Substitutions in a minibinder designed against an alligator galectin

Target, an alligator galectin or possibly one domain of it: MALKSVTGVTAPCALVFHDLSPPCTGVRIQGSVPCDCQRFSVDFCCGEETNRDVAFHFNPRFDQNTVVCNSFQNQKWQSEQTKAENPFSHETCFQLDFSITDEHFEVLVNNEVFERFRHRIPLCHVKVLEVGPKVDIHKIEFF

Starting binder, 71 residues: MTLKFLDENGKEINSKEAVELSISGKTVFAYDEDEGIFMYAVAKRIKENEYLLQIFFDGEIVASIRQILEN

Modelled complex:
């Protein structure tokens, strides 16, 4: 009995995955960003512990007008992949898709490809989705 | 499962409300829209401002949501 979608989840939160194996793995988040939110993140984590590895950290930053992508491995952030563009707007509904292939995480914002992040950690280690700290989540879907 | 949360009267609530109600001793449900079934949801504190909302079916945990309660 696998979780397909959930409504009513409030950030900051964490959800446990069952399986992210290609080719049928994806996550869709529908939500909006409150006007007092300067940064939010979606993290694909390898566990629930404090020092867990993070396979993909996706971090829009309104205060810098950037999106920072990285991984966290062996208690340290790795090389940042930064885009000098923020596709999100405050108080505006968004659809954020993570389409996960055997080469990368492909990020779509409002159905447009925004960024690709090549795998640094095997997908079979990813077990937890974390979202926060301040984003209004309307729906999370797994497919 | 396609889940949403309900209070003891069947009113739709969010996960923060579900945690708050559960820790106050009130019954909370997760409703699976796919199967049309009600499941008990029970919160327990795991850290100072952090709770685990566990969803039970037939005595087994079938889903868990980690919820942060910030002031």
């Amino acid at each position: 009995m696998a979780l397909k979608s959930v409504t009513g989840v409030t950030a900051p939160c964490a959800l446990v995955f069952h399986d992210l194996s290609p080719p049928c793995t994806g996550v869709r988040i529908q939500g909006s960003v409150p006007c007092d939110c300067q940064r939010f993140s979606v993290d694909f984590c390898c566990g629930e512990e404090t020092n867990r590895d993070v396979a993909f950290h996706f971090n829009p930053r309104f205060d810098q007008n950037t999106v920072v992508c990285n991984s966290f491995q062996n208690q340290k952030w790795q090389s940042e992949q930064t885009k000098a563009e923020n596709p999100f707007s405050h108080e505006t509904c968004f659809q954020l898709d993570f389409s996960i292939t055997d080469e990368h995480f492909e990020v779509l914002v409002n159905n447009e490809v925004f960024e690709r992040f090549r795998h640094r950690i095997p997908l079979c280690h990813v077990k937890v989705l974390e979202v926060g700290p301040k984003v209004d989540i309307h729906k999370i879907e797994f497919f | 499962m396609t889940l949403k949360f309900l209070d003891e009267n069947g009113k739709e609530i969010n996960s923060k409300e579900a945690v708050e109600l559960s820790i106050s001793g009130k019954t909370v449900f997760a409703y699976d829209e796919d199967e049309g079934i009600f499941m008990y949801a029970v919160a327990k504190r795991i850290k100072e401002n952090e709770y685990l909302l566990q969803i039970f079916f037939d005595g087994e945990i079938v889903a868990s949501i980690r919820q942060i309660l910030e002031n």

The site is the target's N-terminal stretch, which the binder grips largely through backbone hydrogen bonds. In the binder's first strand, M1 and L3 pair with target A2, K4, S5 and T7, and the side chains of M1, L3 and F5 meet nonpolar target residues. Binder N14, S15 and K16 lie along target G8 and T10. In the binder's fifth strand, residues 65 to 68 engage target residues between V9 and L15, and R66 also reaches target E48.

All structures and binding outcomes here are computational predictions, and none has been measured. Each step alters the best design so far, called the reference, and is compared with it.

Step 1. The binder's T changes to Q at position 2, and S to E at position 15. T2, in the first strand, only grazes target K4 and S5, while S15, in the first helix, hydrogen bonds to the backbone of target G8 and T10. Introduced into this binder, the pair is a large predicted setback for binding. The variant has no reliable bound structure. A long, charged glutamate may fit poorly where serine sits close to the target's backbone, although either substitution could be responsible.

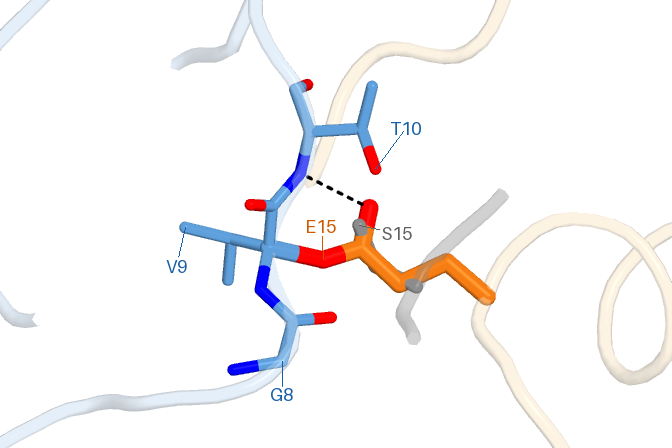
Binder S to E at position 15 beside target G8, V9 and T10, with the old side chain gray, the new one orange and target residues blue. Dashes in these pictures mark polar contacts in a single prediction; the discussion ignores those that don't recur across predictions.

Step 2. T changes to S at position 2, and R to F at position 66. Binder T2 lightly brushes target K4 and S5; R66, in the fifth strand, rests against target A14, bonds to its backbone and forms a salt bridge with target E48. The predicted verdict on this variant is that it stabilizes binding, and it becomes the reference. Binder S2 now hydrogen bonds to target S5. F66 keeps the backbone bond and lies across target A14, V16 and E48. Covering this partly nonpolar patch may be worth more than an exposed salt bridge, but the gain cannot be divided between the substitutions.

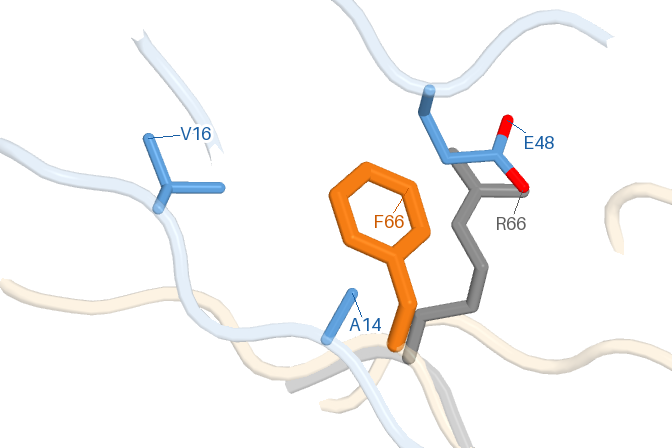
Binder R to F at position 66, with target A14, V16 and E48.

Step 3. F changes to R at position 5, and K to M at position 16. Binder F5, in the first strand, leans on target V6, and K16, in the first helix, on target T10. In this model, the pair appears to leave the binder much worse at binding the target. No trustworthy complex emerges. Placing a charged arginine where an aromatic ring meets valine is a plausible cause, though the methionine may also contribute.

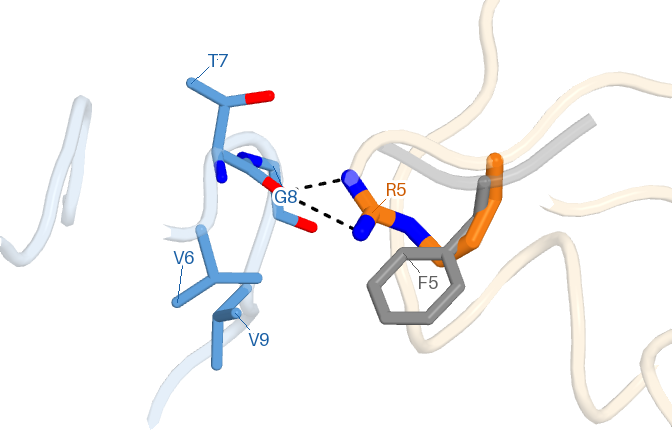
Binder F to R at position 5, with target V6, T7, G8 and V9.

Step 4. K changes to Y at position 4, and N to G at position 14. Binder K4, in the first strand, has marginal contact with target T7, and N14, in a loop, sits against target G8. Together the substitutions are a predicted setback for binding. Binder Y4 gains no real hold on target T7, and G14 only skims target G8. Glycine removes a contacting side chain and adds flexibility, which could explain the loss, but it is not tested alone.

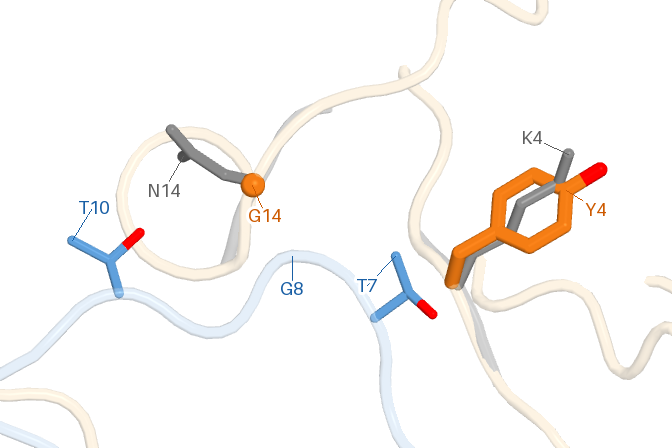
Binder N to G at position 14 and K to Y at position 4, with target T7, G8 and T10.

Step 5. M changes to D at position 1. Binder M1 nestles against target M1 and L3, and its backbone hydrogen bonds to target A2, K4 and S5. This change is computed to be strongly destabilizing for binding. The variant cannot be placed on the target with confidence. Aspartate is short and charged, so it probably cannot replace a long, flexible side chain among nonpolar neighbors.

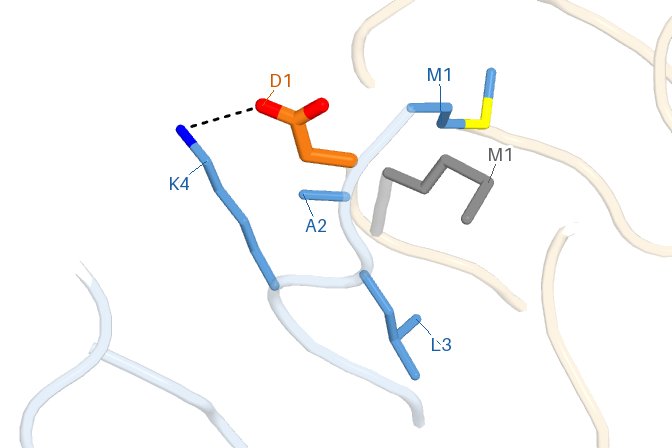
Binder M to D at position 1, with target M1, A2, L3 and K4.

Step 6. N changes to S at position 14, and A to D at position 63. Binder N14 lies against target G8, and A63, in the fifth strand, just reaches target H18. In the model, these substitutions leave the binder far less able to bind. Its position on the target becomes uncertain. Serine may cover target G8 less well, or aspartate, a poor strand former, may disturb the binder's fifth strand; this step cannot distinguish the two.

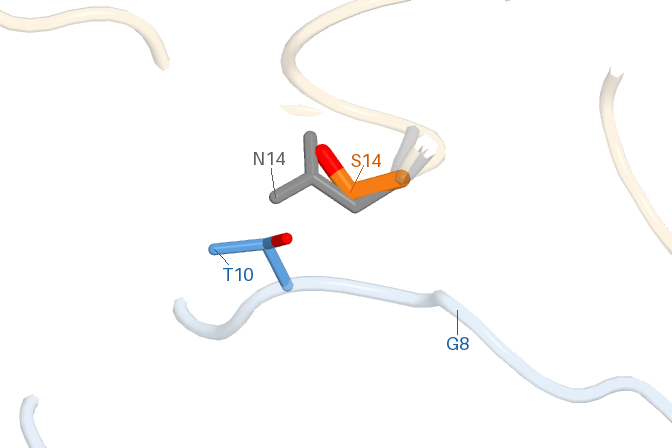
Binder N to S at position 14, with target G8 and T10, the variant being laid onto the earlier design's pose.

Step 7. E changes to P at position 50. Binder E50, in the fourth strand, makes no persistent contact with the target. Introduced here, proline is expected to be a setback for binding. It makes no lasting contact either, so the contacts do not explain the result. Proline lacks an amide hydrogen and restricts the backbone, and it may distort the binder's own sheet.

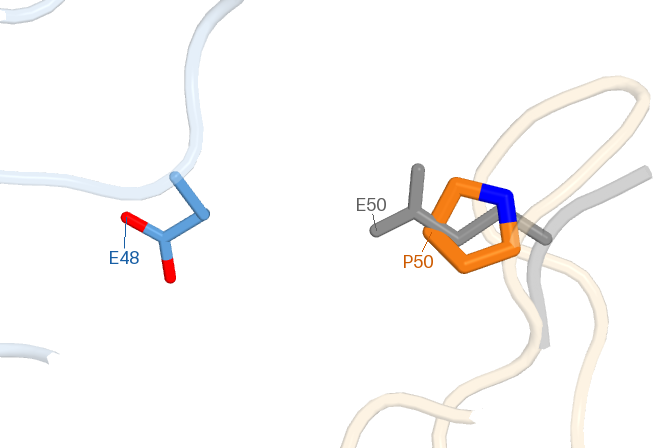
Binder E to P at position 50, with target E48.

Step 8. M changes to Q at position 1, and E to Y at position 50. Binder M1 meets target M1 and L3 and pairs with the target's backbone, whereas E50 has no regular partner on the target. The prediction for this variant is a large destabilization of binding. Binder Q1 retains the contacts of methionine, and Y50 grazes target E48, so no missing contact accounts for it. A polar amide may be a poor match for the nonpolar neighbors of position 1, consistent with step 5, but the tyrosine could share the blame.

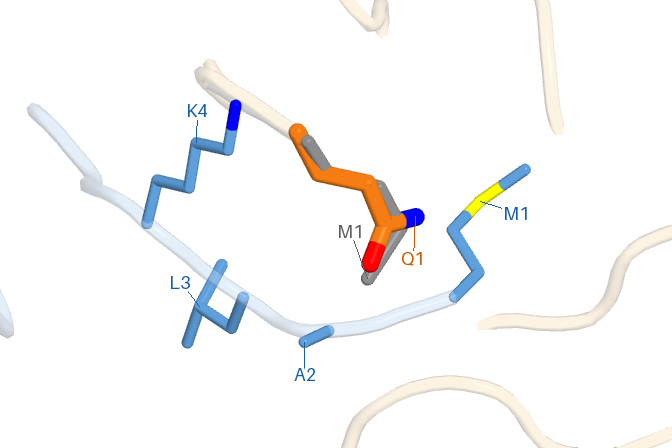
Binder M to Q at position 1, with target M1, A2, L3 and K4.

Step 9. K changes to A at position 47. Binder K47, in the third strand, faintly touches target T50. In this model, the substitution appears to make the binder worse at binding. Alanine has no stable contact with the target. So small a lost contact is a thin explanation; the lysine's positive charge may also be useful near the acidic target residues E48 and E49.

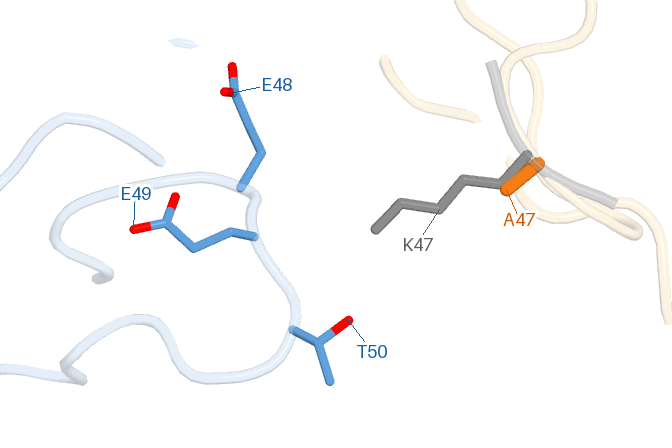
Binder K to A at position 47, with target E48, E49 and T50.

Step 10. M changes to L at position 1, and F to S at position 5. These first-strand binder residues provide nonpolar contact, M1 with target M1 and L3, and F5 with target V6. The pair is a major predicted setback for binding. No dependable bound arrangement is found. Serine gives up the whole aromatic ring, and branched leucine may not fit as methionine does. With both changed, the step does not show whether leucine alone would be tolerated.

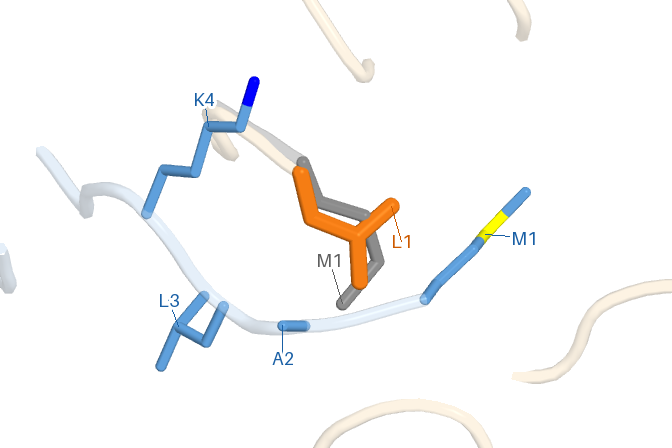
Binder M to L at position 1, with target M1, A2, L3 and K4.

Step 11. I changes to T at position 68. Binder I68, in the fifth strand, rests on target P12 and hydrogen bonds to its backbone. The computed verdict is that this change stabilizes binding, and the variant becomes the reference, retaining S2 and F66. Binder T68 makes the same contacts, so they do not reveal the cause. Threonine keeps the branching that suits a strand, and its smaller, more polar side chain may be better suited to the edge of the interface.

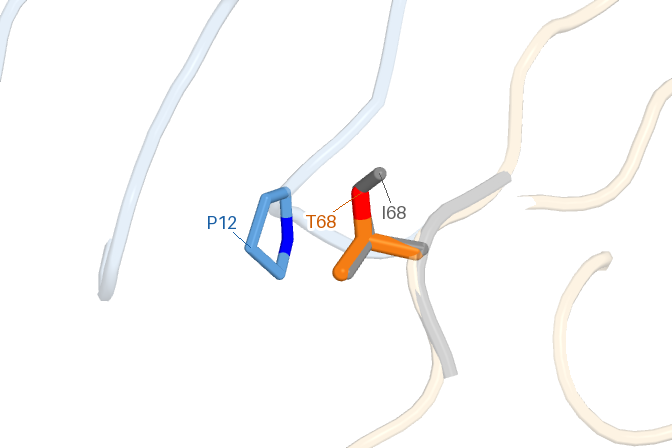
Binder I to T at position 68, with target P12.

Step 12. S changes to F at position 64, and Q to W at position 67, both in the fifth strand. Binder S64 contacts target V16 and bonds to its backbone; Q67 hydrogen bonds to target T10 and to the backbone of T10 and P12. As modelled, the pair leaves the binder worse at binding the target. F64 still touches target V16 but loses the backbone bond, and W67 only brushes target T10 and P12. Binder T68 also loses its bond to target P12, while binder S15 and F66 lose contact with target V9 and E48, respectively. The bulky rings probably loosen the strand pairing, and tryptophan cannot reproduce the bonding of glutamine's amide.

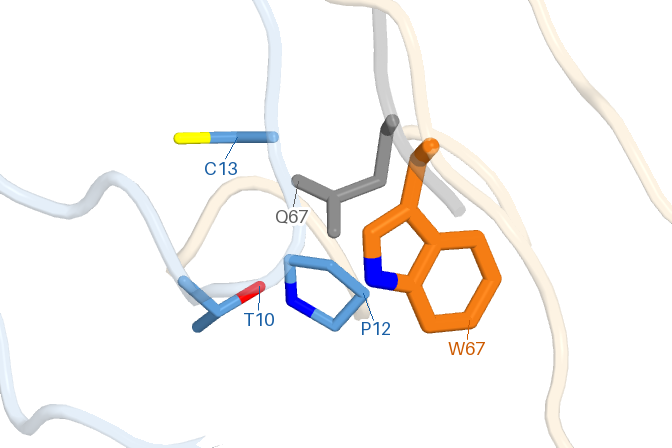
Binder Q to W at position 67, with target T10, P12 and C13.

Step 13. L changes to S at position 3, and D to E at position 34. Binder L3, in the first strand, sits against target L3 and pairs with the backbone of target S5 and T7; D34, in a loop, forms a salt bridge with target K4. Introduced together, the substitutions are a severe predicted setback for binding. The model yields no convincing complex. Glutamate preserves the charge, so removing the leucine seems the likelier cause, though this step alone cannot establish it.

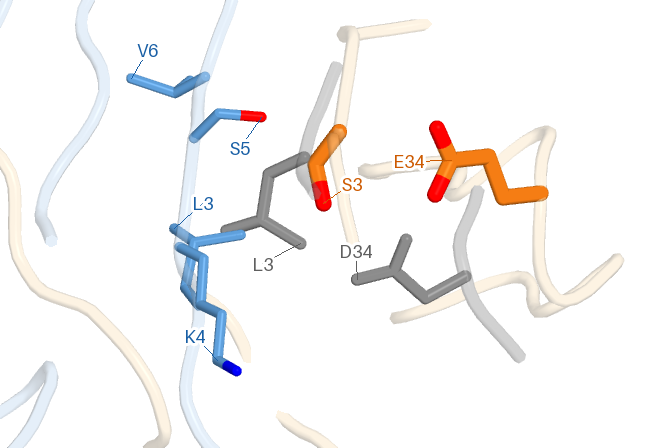
Binder L to S at position 3 and D to E at position 34, with target L3, K4, S5 and V6.

Step 14. M changes to L at position 39, and Y to E at position 40. Both binder residues are in the third strand, and neither consistently touches the target. This variant is predicted to stabilize binding and becomes the reference, with S2, F66 and T68 carried forward. The new residues also stay clear of the target, but binder F5 gains contact with target V9. The effect is presumably indirect, perhaps a small adjustment of the binder's fold, and cannot be assigned to either substitution.

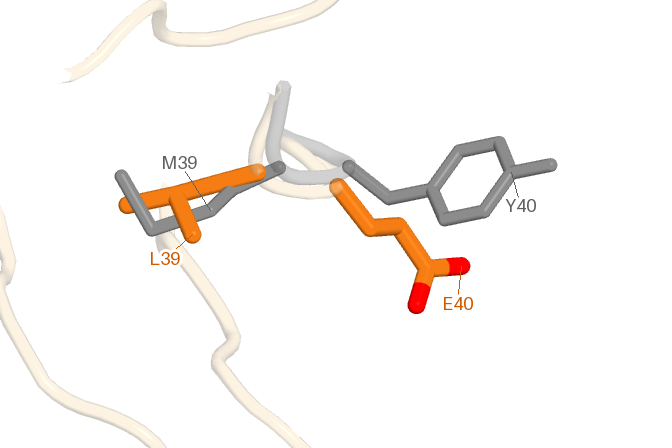
Binder M to L at position 39 and Y to E at position 40, with no target residue close enough to be drawn.

Step 15. L changes to S at position 3, this time alone. Binder L3 contacts target L3 through its side chain and target S5 and T7 through its backbone. In this model, the substitution appears to leave the binder much worse at binding. Serine keeps the backbone bonds but loses the contact with target L3, and binder F5 slips off target G8 and V9. Backbone pairing thus seems insufficient without a nonpolar side chain here, which could also account for step 13.

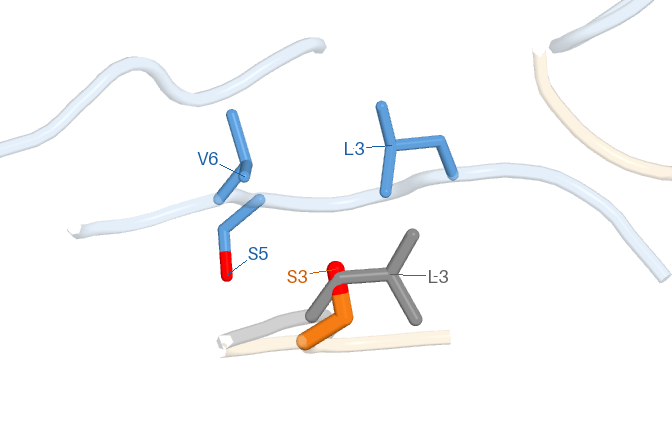
Binder L to S at position 3, with target L3, S5 and V6.

Step 16. F changes to S at position 66. Binder F66 covers target A14, V16 and E48 and bonds to the backbone of A14. Serine in its place is a predicted setback for binding. It keeps both kinds of contact with target A14 but reaches neither V16 nor E48. Target V9 loses contact with binder F5 and S15 and gains it with binder I65. Together with step 2, this suggests that the patch favors a broad, nonpolar side chain.

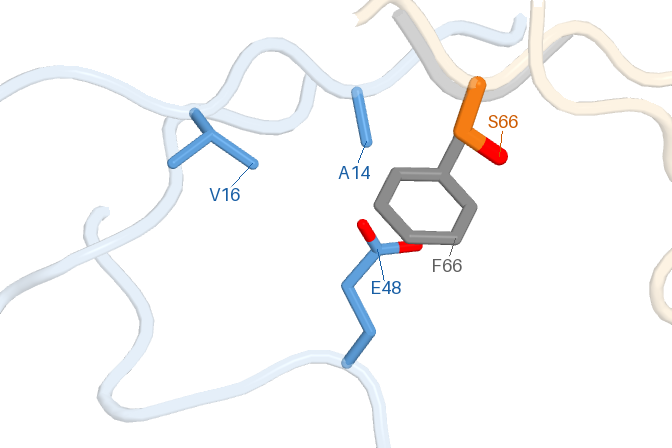
Binder F to S at position 66, with target A14, V16 and E48.

Step 17. F changes to I at position 5. In the reference, binder F5 lies across target V6, G8 and V9. The change is computed to be highly destabilizing for binding. Isoleucine only grazes target T7 and G8. Binder I65 gains contact with target V9, but binder S15 loses it, and T68 loses its hold on target P12. Nonpolar character alone is apparently not enough: the reach and flat shape of the ring probably matter, in keeping with steps 3 and 10.

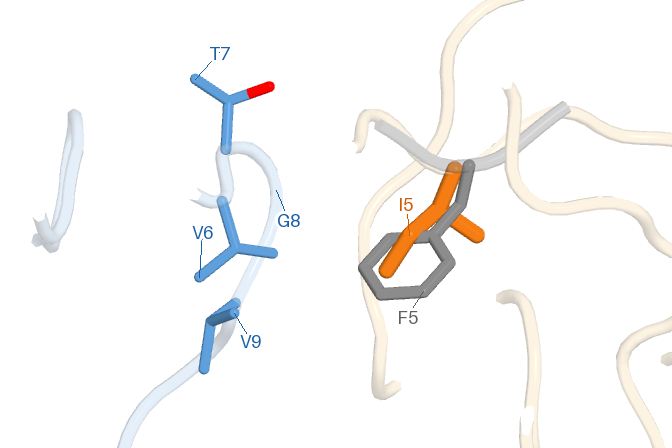
Binder F to I at position 5, with target V6, T7, G8 and V9.

Step 18. D changes to Q at position 34, and T to V at position 68. Binder D34 now has only a glancing contact with target K4, and T68 rests on target P12 and bonds to its backbone. In the model, the pair leaves the binder worse at binding the target. Both new residues keep those contacts, but binder F5 and S15 lose target V9, and binder Q67 loses its bond to the backbone of target P12. Valine resembles threonine without the hydroxyl, so a polar preference at position 68 would fit both this step and step 11. Removing the negative charge near target K4 is another possible cause.

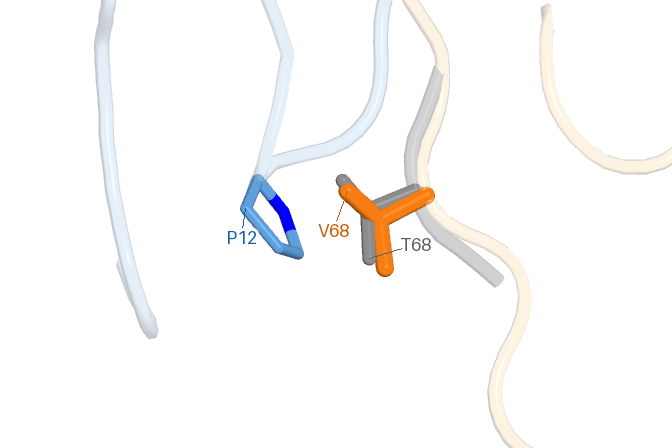
Binder T to V at position 68, with target P12.

The best design is the reference from step 14. It carries T to S at position 2, M to L at position 39, Y to E at position 40, R to F at position 66 and I to T at position 68. It is predicted to bind far better than the starting binder, and its interface is modelled with confidence.

Final binder: MSLKFLDENGKEINSKEAVELSISGKTVFAYDEDEGIFLEAVAKRIKENEYLLQIFFDGEIVASIFQTLEN

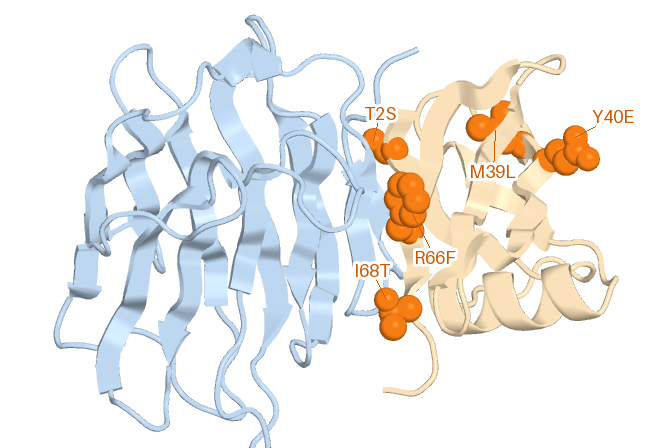
The whole final complex, with the target pale blue, the binder pale orange and the side chains that differ from the start as orange spheres.

Against this target, the predictions favor backbone pairing supported by well-fitted side chains. The binder's first strand is especially sensitive. It does best with methionine at position 1 against target M1 and L3, leucine at position 3 against target L3, and phenylalanine at position 5 across target V6, G8 and V9. Serine at binder position 2 adds a hydrogen bond to target S5. In the fifth strand, the predictions favor phenylalanine at position 66 over target A14, V16 and E48, and threonine at position 68 beside target P12. On the weaker evidence of paired substitutions, they also favor keeping binder N14, S15, S64 and Q67, all polar residues close to the target's backbone.

The predictions argue against charged or small polar residues at binder positions 1, 3 and 5, isoleucine at position 5, and large rings at positions 64 and 67 together. Residues with little or no target contact also deserve care: the models disfavor proline at binder position 50 and alanine at position 47, and favor L39 and E40 as a pair.